A helical surface that mixes nonpolar and charged side chains poses a chemical problem: a binder must shield the former from water without leaving the latter buried and unpaired. Here the surface belongs to a DNA-binding helix-turn-helix protein from Leptospira, and the binder is a nanobody.

Target sequence: MDITALEKKLVHIIKEERIYLDEDIRLPDVSEELGISVHQLSFFLNNHLGMNFNNYINRFRVEEAKSMLINDPSRSVVSVGIAVGFNSNSSFYKAFLKETGMSPKQFRETQTKVIHFQSSPSPTTDVPSETKLSL

Starting nanobody: EVQLQESGGGLVQAGGSLRLSCAASGRTFSTYSMGWFRQAPGKEREFVAEISWFGLLTYYADSVKGRFTISRDNAKNTVYLQMNSLKPEDTAVYYCAAADFLSDEYDYWGQGTQVTVSS

Predicted starting complex, target first:
Amino acid sequence: MDITALEKKLVHIIKEERIYLDEDIRLPDVSEELGISVHQLSFFLNNHLGMNFNNYINRFRVEEAKSMLINDPSRSVVSVGIAVGFNSNSSFYKAFLKETGMSPKQFRETQTKVIHFQSSPSPTTDVPSETKLSL
Amino acid sequence: EVQLQESGGGLVQAGGSLRLSCAASGRTFSTYSMGWFRQAPGKEREFVAEISWFGLLTYYADSVKGRFTISRDNAKNTVYLQMNSLKPEDTAVYYCAAADFLSDEYDYWGQGTQVTVSS
Repeated sequence: MDITALEKKLVHIIKEERIYLDEDIRLPDVSEELGISVHQLSFFLNNHLGMNFNNYINRFRVEEAKSMLINDPSRSVVSVGIAVGFNSNSSFYKAFLKETGMSPKQFRETQTKVIHFQSSPSPTTDVPSETKLSL
Repeated sequence: EVQLQESGGGLVQAGGSLRLSCAASGRTFSTYSMGWFRQAPGKEREFVAEISWFGLLTYYADSVKGRFTISRDNAKNTVYLQMNSLKPEDTAVYYCAAADFLSDEYDYWGQGTQVTVSS
């Protein structure tokens, strides 16, 4: 197995085909597209990345979710999770917490509070990067 | 968003070696392609080297091929440029850059580090 060619194909299907947005995508589907066995793909992900297929896919889903949360502030957190391919709110929150250290709601509030505070005329105190609320 | 900080620049004699480092902030460094660019006085910024997400694919400008080596350590969120057999023509400000998997372009840039190769 040519691992250099494998990385090239994986980068292509993630970046151009955006397979992580498909809520039904599974390890066998990706292995078939790559032209390798399920065992070869699982071995590659674990050996070179130290993660399983679901964690690998969820990493990209979370990165796109971060972009959506900021760029479309009127869109509900639940809707963002669905749009990036999670089939439950629980799995979305769990993956998002794992990758960012905070919930999707906290992430959006942190980014919105920073932007709003810098442009606000209010004398409100600078809120440190703490978990959820400065109240 | 990622912030990039280069280090390791300086003055070196022709034929010498120098190793540049670029520290990246953020938790998802491994989803970025990383590159080095350089800009000499009065010239356009030019591509030097690029390394893929997993570090298995590298690309070089013809002018540095065989002399420079790009590498990355995803555990340390750092990309490196080992520069050997340096020439006065390598004198430039060297920039680290990052491209997220969502973009076709390098959207994040460091402040640059000066490399000066004396003859």

All structures and binding effects described here are computed, not measured. Each mutant is made from, and compared with, the working design, meaning the best so far. Numbering is sequential along each chain, and residues belong to the nanobody unless labeled as the target's.

## Mutant 1

The CDR3 swaps p.Phe101Asp/p.Asp104Gln are expected to reduce affinity. They remove an aromatic ring and relocate a negative charge, but neither the start nor the mutant has a reliable pose, so contacts cannot explain the loss.

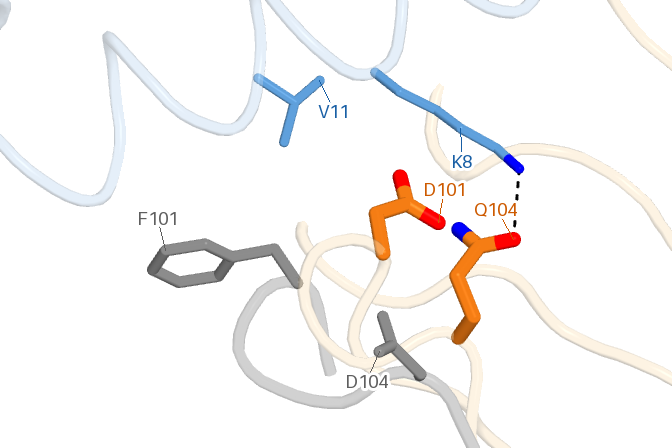
Swaps p.Phe101Asp/p.Asp104Gln, with the old binder overlaid on the new pose, old side chains gray, new ones orange, and target Lys8 and Val11 blue. Here and below, any dashes link polar atoms that lie close in one sampled model; the description keeps to bonds found in a majority of the models.

## Mutant 2

For p.Leu56Ile in CDR2, the predicted effect is neutral. The side chain stays nonpolar but branches closer to the backbone, and the nanobody's placement remains uncertain.

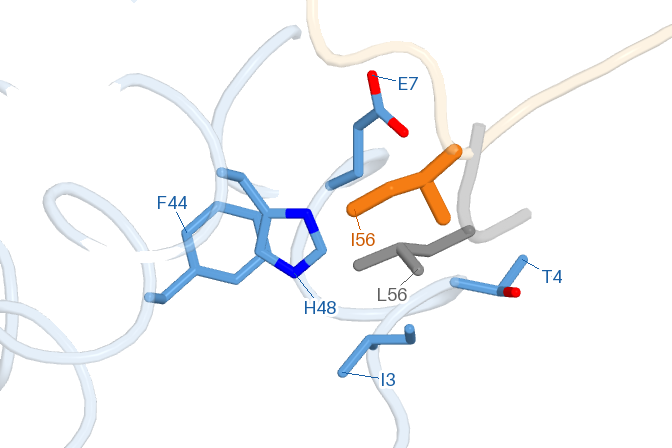
Swap p.Leu56Ile with target Ile3, Phe44 and His48.

## Mutant 3

The pair p.Phe54Asp/p.Asp104Gln is computed to be unfavorable. A CDR2 ring becomes a carboxylate while CDR3 loses a charge. No trustworthy pose emerges, and neither swap can be singled out.

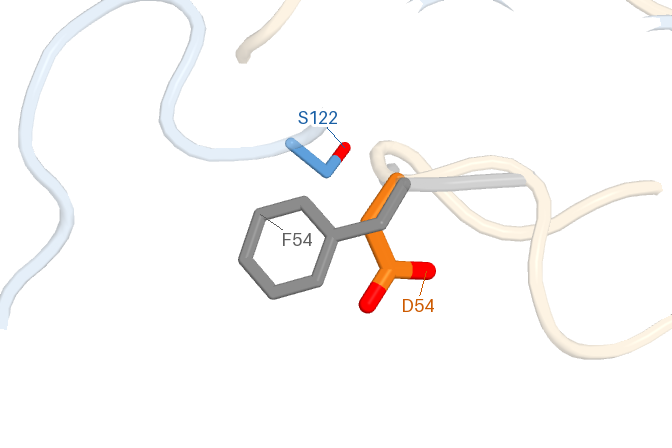
Swap p.Phe54Asp with target Ser122, the old binder overlaid on the new pose.

## Mutant 4

With p.Ser52Asp/p.Trp53Arg, the predicted effect is negative. Opposite charges replace a hydroxyl and a large aromatic group in CDR2, but the complex is too uncertain to show why this hurts.

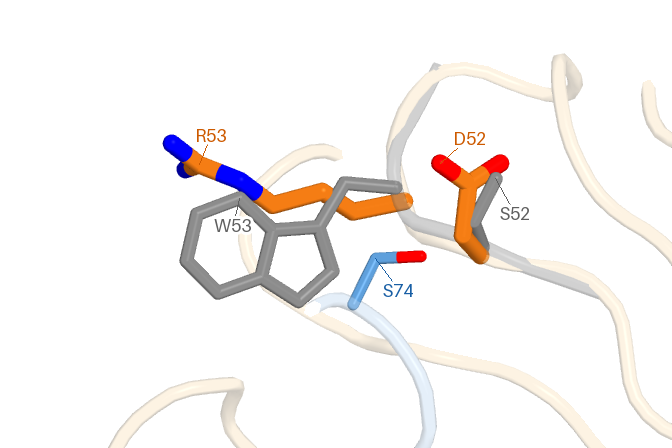
Swaps p.Ser52Asp/p.Trp53Arg with target Ser74, the old binder overlaid on the new pose.

## Mutant 5

The swap p.Ser52Gly is expected to enhance affinity and enters the working design. A credible pose now appears, with Gly52 just grazing target Glu7. Lacking a side chain, glycine may give CDR2 the room or backbone freedom to settle against the helix.

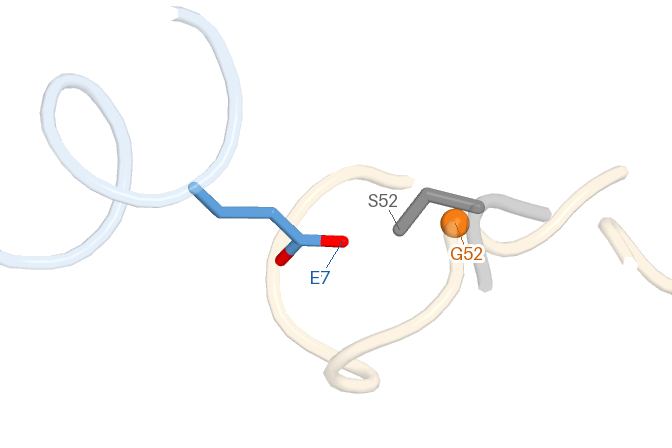
Swap p.Ser52Gly with target Glu7.

## Mutant 6

In CDR1, p.Thr28Gln is computed to be neutral. Threonine rests against target Glu63; the longer glutamine keeps that contact and adds a hydrogen bond. Such a bond may merely replace one with water, and the swap is set aside.

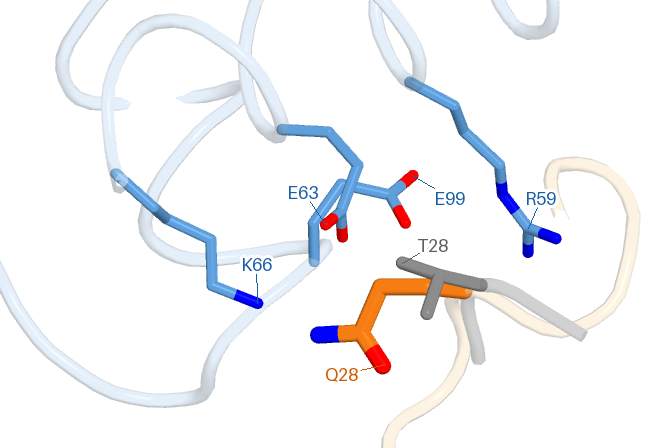
Swap p.Thr28Gln with target Arg59, Glu63 and Lys66.

## Mutant 7

Combined, p.Thr28Gln/p.Leu56Ile are computed to be favorable, and both are kept. Gln28 lies against target Glu63, this time without the hydrogen bond. Like leucine, Ile56 contacts target Ile3, Phe44 and His48 and makes a backbone hydrogen bond to target Glu7, but its packing shifts from target Glu7 to Thr4. Nearby, Phe54 gains contact with target His48.

Each swap was neutral alone, though isoleucine was tried before Gly52 was present. Its shape may matter only once the loop is seated.

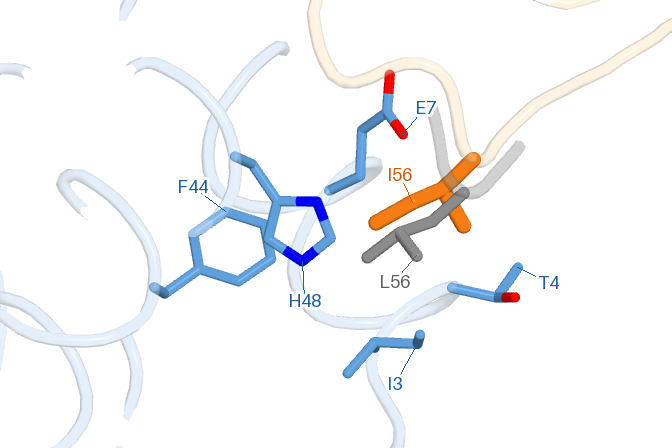
Swap p.Leu56Ile with target Ile3, Thr4, Phe44 and His48.

## Mutant 8

The CDR1 swap p.Arg27Asn is expected to leave affinity unchanged and is not adopted. Arginine forms a salt bridge with target Glu99 and a backbone hydrogen bond to target Arg59, yet sits near the positive charges of target Arg59 and Lys98. Asparagine instead bonds to the backbone of target Glu99, and Glu1 loses its salt bridge with target Lys66. Relieved repulsion plausibly offsets lost attraction.

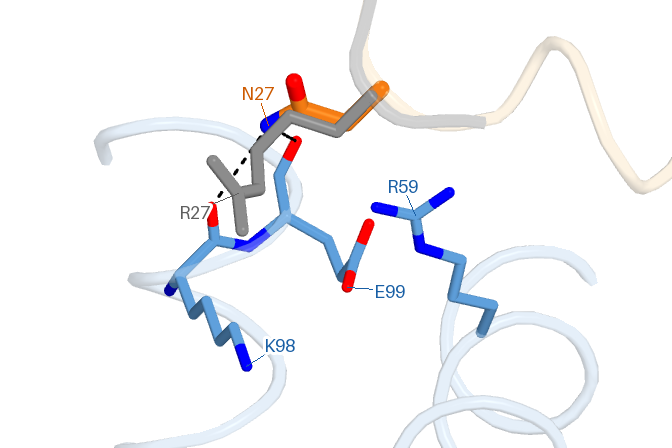
Swap p.Arg27Asn with target Arg59, Lys98 and Glu99.

## Mutant 9

For p.Arg27Asn/p.Tyr106Phe, the predicted effect is neutral, so the working design stands. Asn27 makes the same trade as before, while CDR3 position 106 has no lasting target contact with either ring. Ser103 gains a backbone hydrogen bond to target Lys15, perhaps offset by Asp104 approaching the like-charged target Glu16.

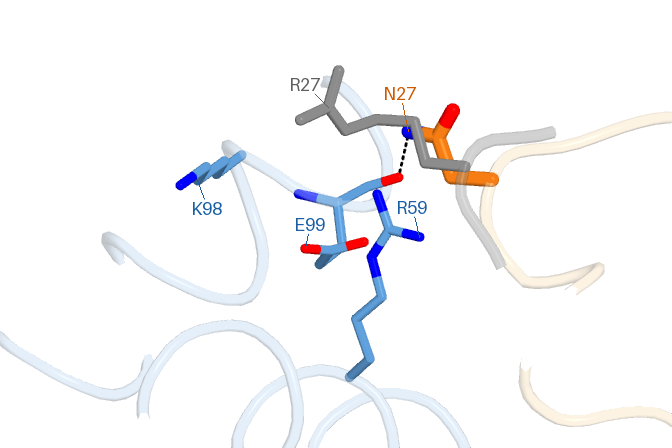
Swap p.Arg27Asn in the double mutant, with target Arg59, Lys98 and Glu99.

## Mutant 10

The swaps p.Thr31Asn/p.Gly52Arg are expected to reduce affinity sharply. Previously, Thr31 in CDR1 leaned on target Phe60 and Gly52 brushed target Glu7; now no dependable pose remains. Arginine may crowd CDR2, or asparagine may suit the aromatic surface poorly.

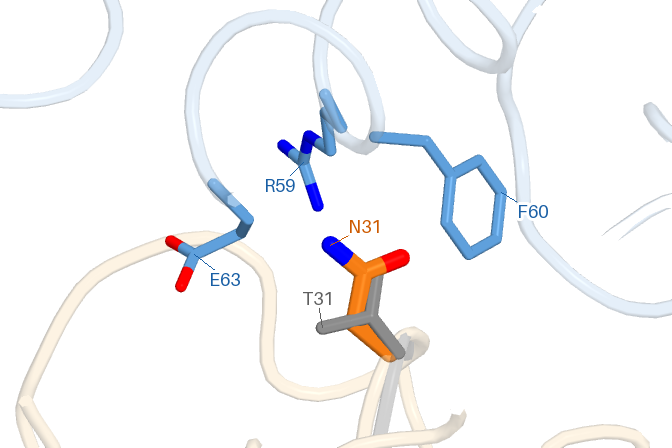
Swap p.Thr31Asn overlaid on the earlier pose, with target Arg59, Phe60 and Glu63.

## Mutant 11

In CDR2, p.Gly55Ile/p.Leu57Phe is computed to be strongly unfavorable. In the working design, Gly55 skims target Glu7, while Leu57 lies along target Glu7 and Lys8 and makes a backbone hydrogen bond to the former. The mutant cannot be placed reliably, suggesting that added bulk at one or both positions disrupts the loop.

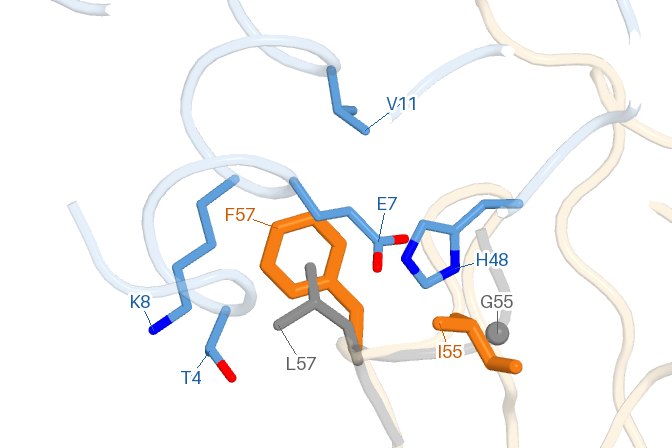
Swaps p.Gly55Ile/p.Leu57Phe overlaid on the earlier pose, with target Glu7, Lys8 and His48.

## Mutant 12

For p.Leu102Tyr/p.Asp104Asn in CDR3, the predicted effect is strongly negative. Leu102 had rested on target Glu64, with Asp104 lightly touching target Lys15; afterward the pose is uncertain. Tyrosine may be too large, or the lost charge may matter, but the pair cannot distinguish these causes.

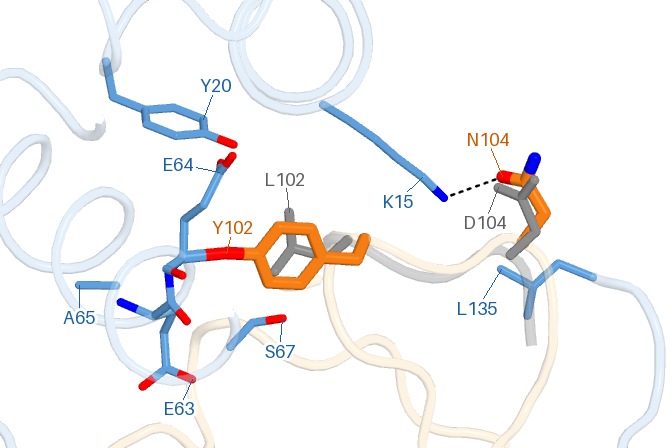
Swaps p.Leu102Tyr/p.Asp104Asn with target Lys15, Tyr20 and Glu64.

## Mutant 13

The swap p.Ile56Ala is expected to reduce affinity. Alanine retains contact with target Ile3 and the backbone bond to target Glu7, but no longer reaches target Thr4, Phe44 or His48. Phe54 also loses target Leu45 and His48. The larger side chain therefore seems both to cover this patch and to brace its neighbor.

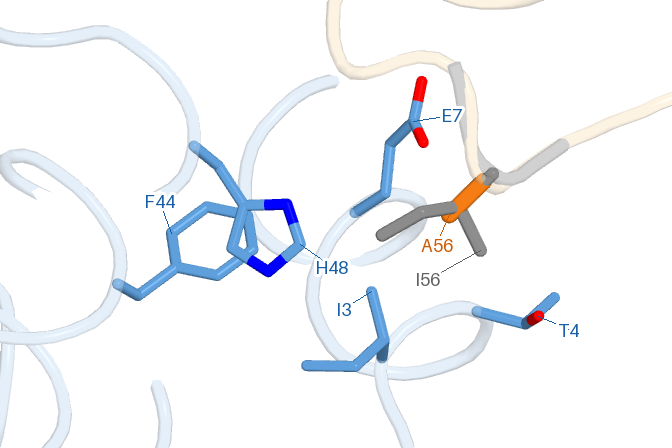
Swap p.Ile56Ala with target Ile3, Thr4, Phe44 and His48.

## Mutant 14

With p.Gly55Glu, the predicted effect is strongly negative. Glycine's glancing contact with target Glu7 gives way to an unreliable pose. Repulsion between glutamates is plausible, but the similar loss in the mutant carrying uncharged Ile55 suggests a need for glycine's small size or backbone angles.

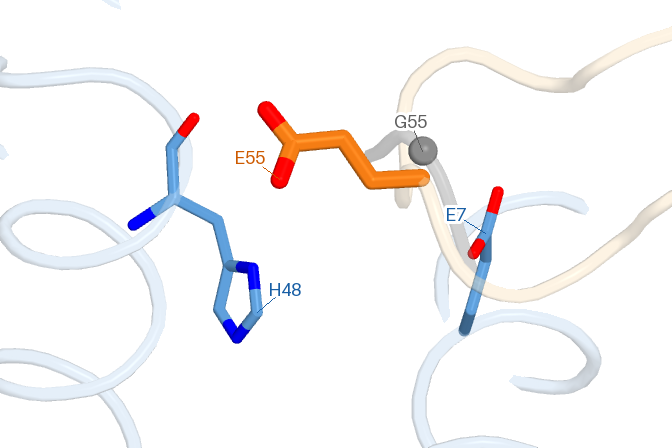
Swap p.Gly55Glu overlaid on the earlier pose, with target Glu7 and His48.

## Mutant 15

Alone, p.Leu57Phe is computed to be unfavorable. Phenylalanine keeps the contact with target Lys8 and the backbone bond to target Glu7, but stops packing against that glutamate. Trp53 loses its own backbone bond to target Glu7, Phe54 leaves target His48, and Glu1 loses its salt bridge to target Lys66. The ring apparently disturbs the loop's seating. This loss is milder than in mutant 11, implying that Ile55 added to the damage there.

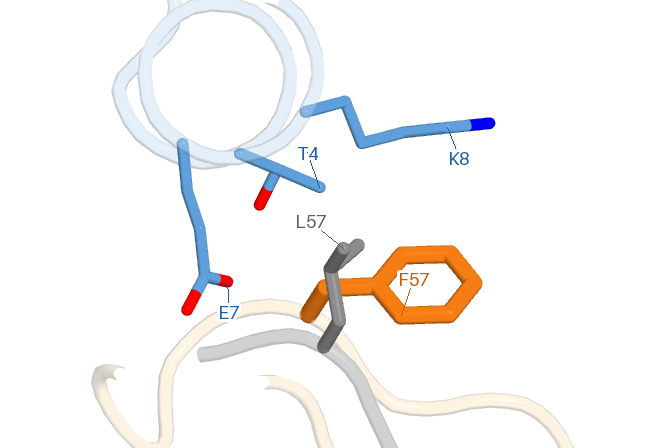
Swap p.Leu57Phe with target Thr4, Glu7 and Lys8.

## Mutant 16

The pair p.Arg27Asn/p.Asp100Ser is expected to enhance affinity, and both swaps join the working design. Asn27 preserves the backbone bond to target Arg59 while shedding arginine's repulsions and its salt bridge to target Glu99; Glu1 again parts from target Lys66. In CDR3, Asp100 sat near the like-charged target Glu63, whereas serine makes no persistent contact. Since Asn27 alone was neutral, relief of this acidic repulsion is the likelier cause, although Ser100 is untested alone.

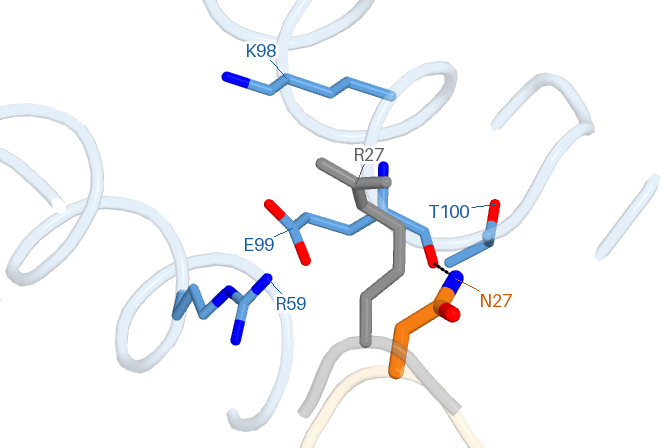
Swap p.Arg27Asn with target Arg59, Lys98, Glu99 and Thr100.

## Mutant 17

For p.Phe54Met, the predicted effect is negative. Methionine keeps the backbone bond to target Glu7 and packing against target Glu7, Leu10, Phe44 and Leu49, but loses target Leu45, His48 and Tyr56. A slender, flexible chain probably fills this pocket less well than a flat ring.

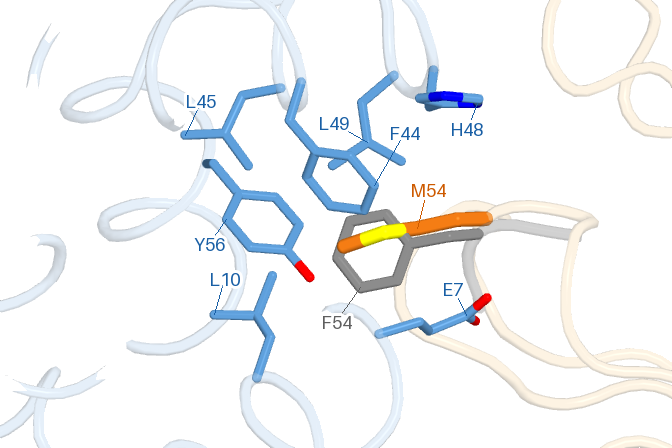
Swap p.Phe54Met with target Leu10, Phe44, Leu45, His48 and Tyr56.

## Mutant 18

In CDR1, p.Ser33Val is computed to be favorable and is kept. Neither residue touches the target consistently, but the pose shifts: Trp53 reaches target Lys15, while Phe54 gains packing against target Val11 and a backbone hydrogen bond to target His48. Valine presumably acts indirectly, perhaps by changing how the loops support one another.

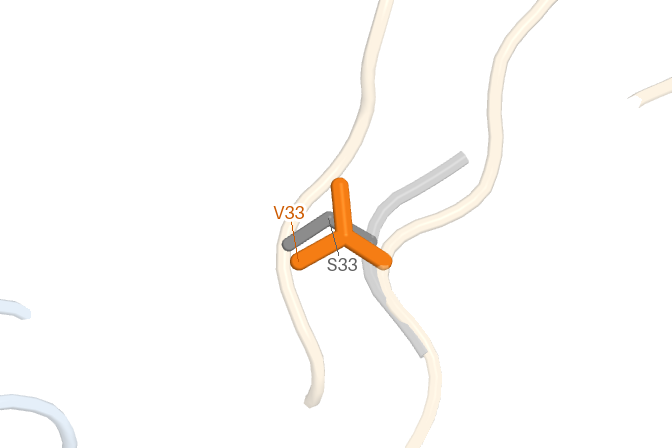
Swap p.Ser33Val, with no target residue near enough to draw.

## What the target wants

The best design carries p.Arg27Asn/p.Thr28Gln/p.Ser33Val/p.Ser52Gly/p.Leu56Ile/p.Asp100Ser. Together these swaps are expected to enhance affinity greatly over the start, although confidence in the modeled interface is only moderate.

Final nanobody: EVQLQESGGGLVQAGGSLRLSCAASGNQFSTYVMGWFRQAPGKEREFVAEIGWFGILTYYADSVKGRFTISRDNAKNTVYLQMNSLKPEDTAVYYCAAASFLSDEYDYWGQGTQVTVSS

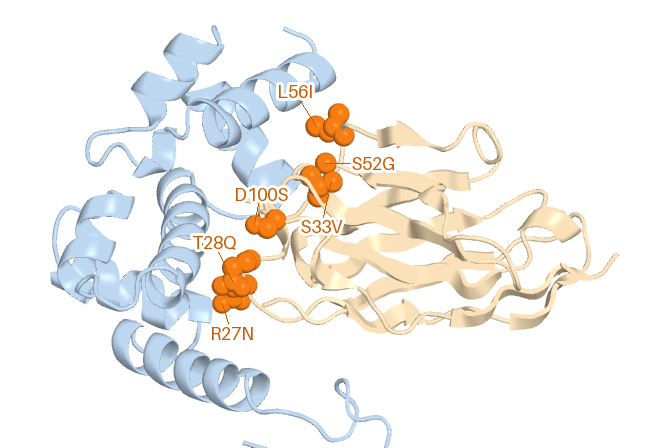
The final complex, with the target pale blue, the nanobody pale orange, and side chains that differ from the start as orange spheres.

The predictions favor a nonpolar CDR2 anchored to target Glu7 by backbone hydrogen bonds from positions 53, 54, 56 and 57. Trp53 covers target Val11, Ile14, Lys15 and Phe60. Position 54 prefers an aromatic ring in the pocket lined by target Leu10, Phe44, Leu49 and Tyr56, while branched aliphatic chains suit Ile56 and Leu57. Glycine is preferred at 52 and 55, with valine at 33 apparently helping indirectly.

Around this core, Thr31 and Phe101 meet target Phe60, Leu102 rests on target Glu64, and framework Asn74 bonds to the backbone of target His48. Uncharged polar residues serve the charged rim: Asn27 and Ser30 bond to target Arg59, while Gln28 and Tyr32 engage target Glu63.

The predictions argue against bulk at the CDR2 glycines, alanine at 56, methionine at 54, phenylalanine at 57 and, probably, an acid at 100. They also favor retaining Leu102 and Asp104, though the separate contributions of these residues remain unresolved.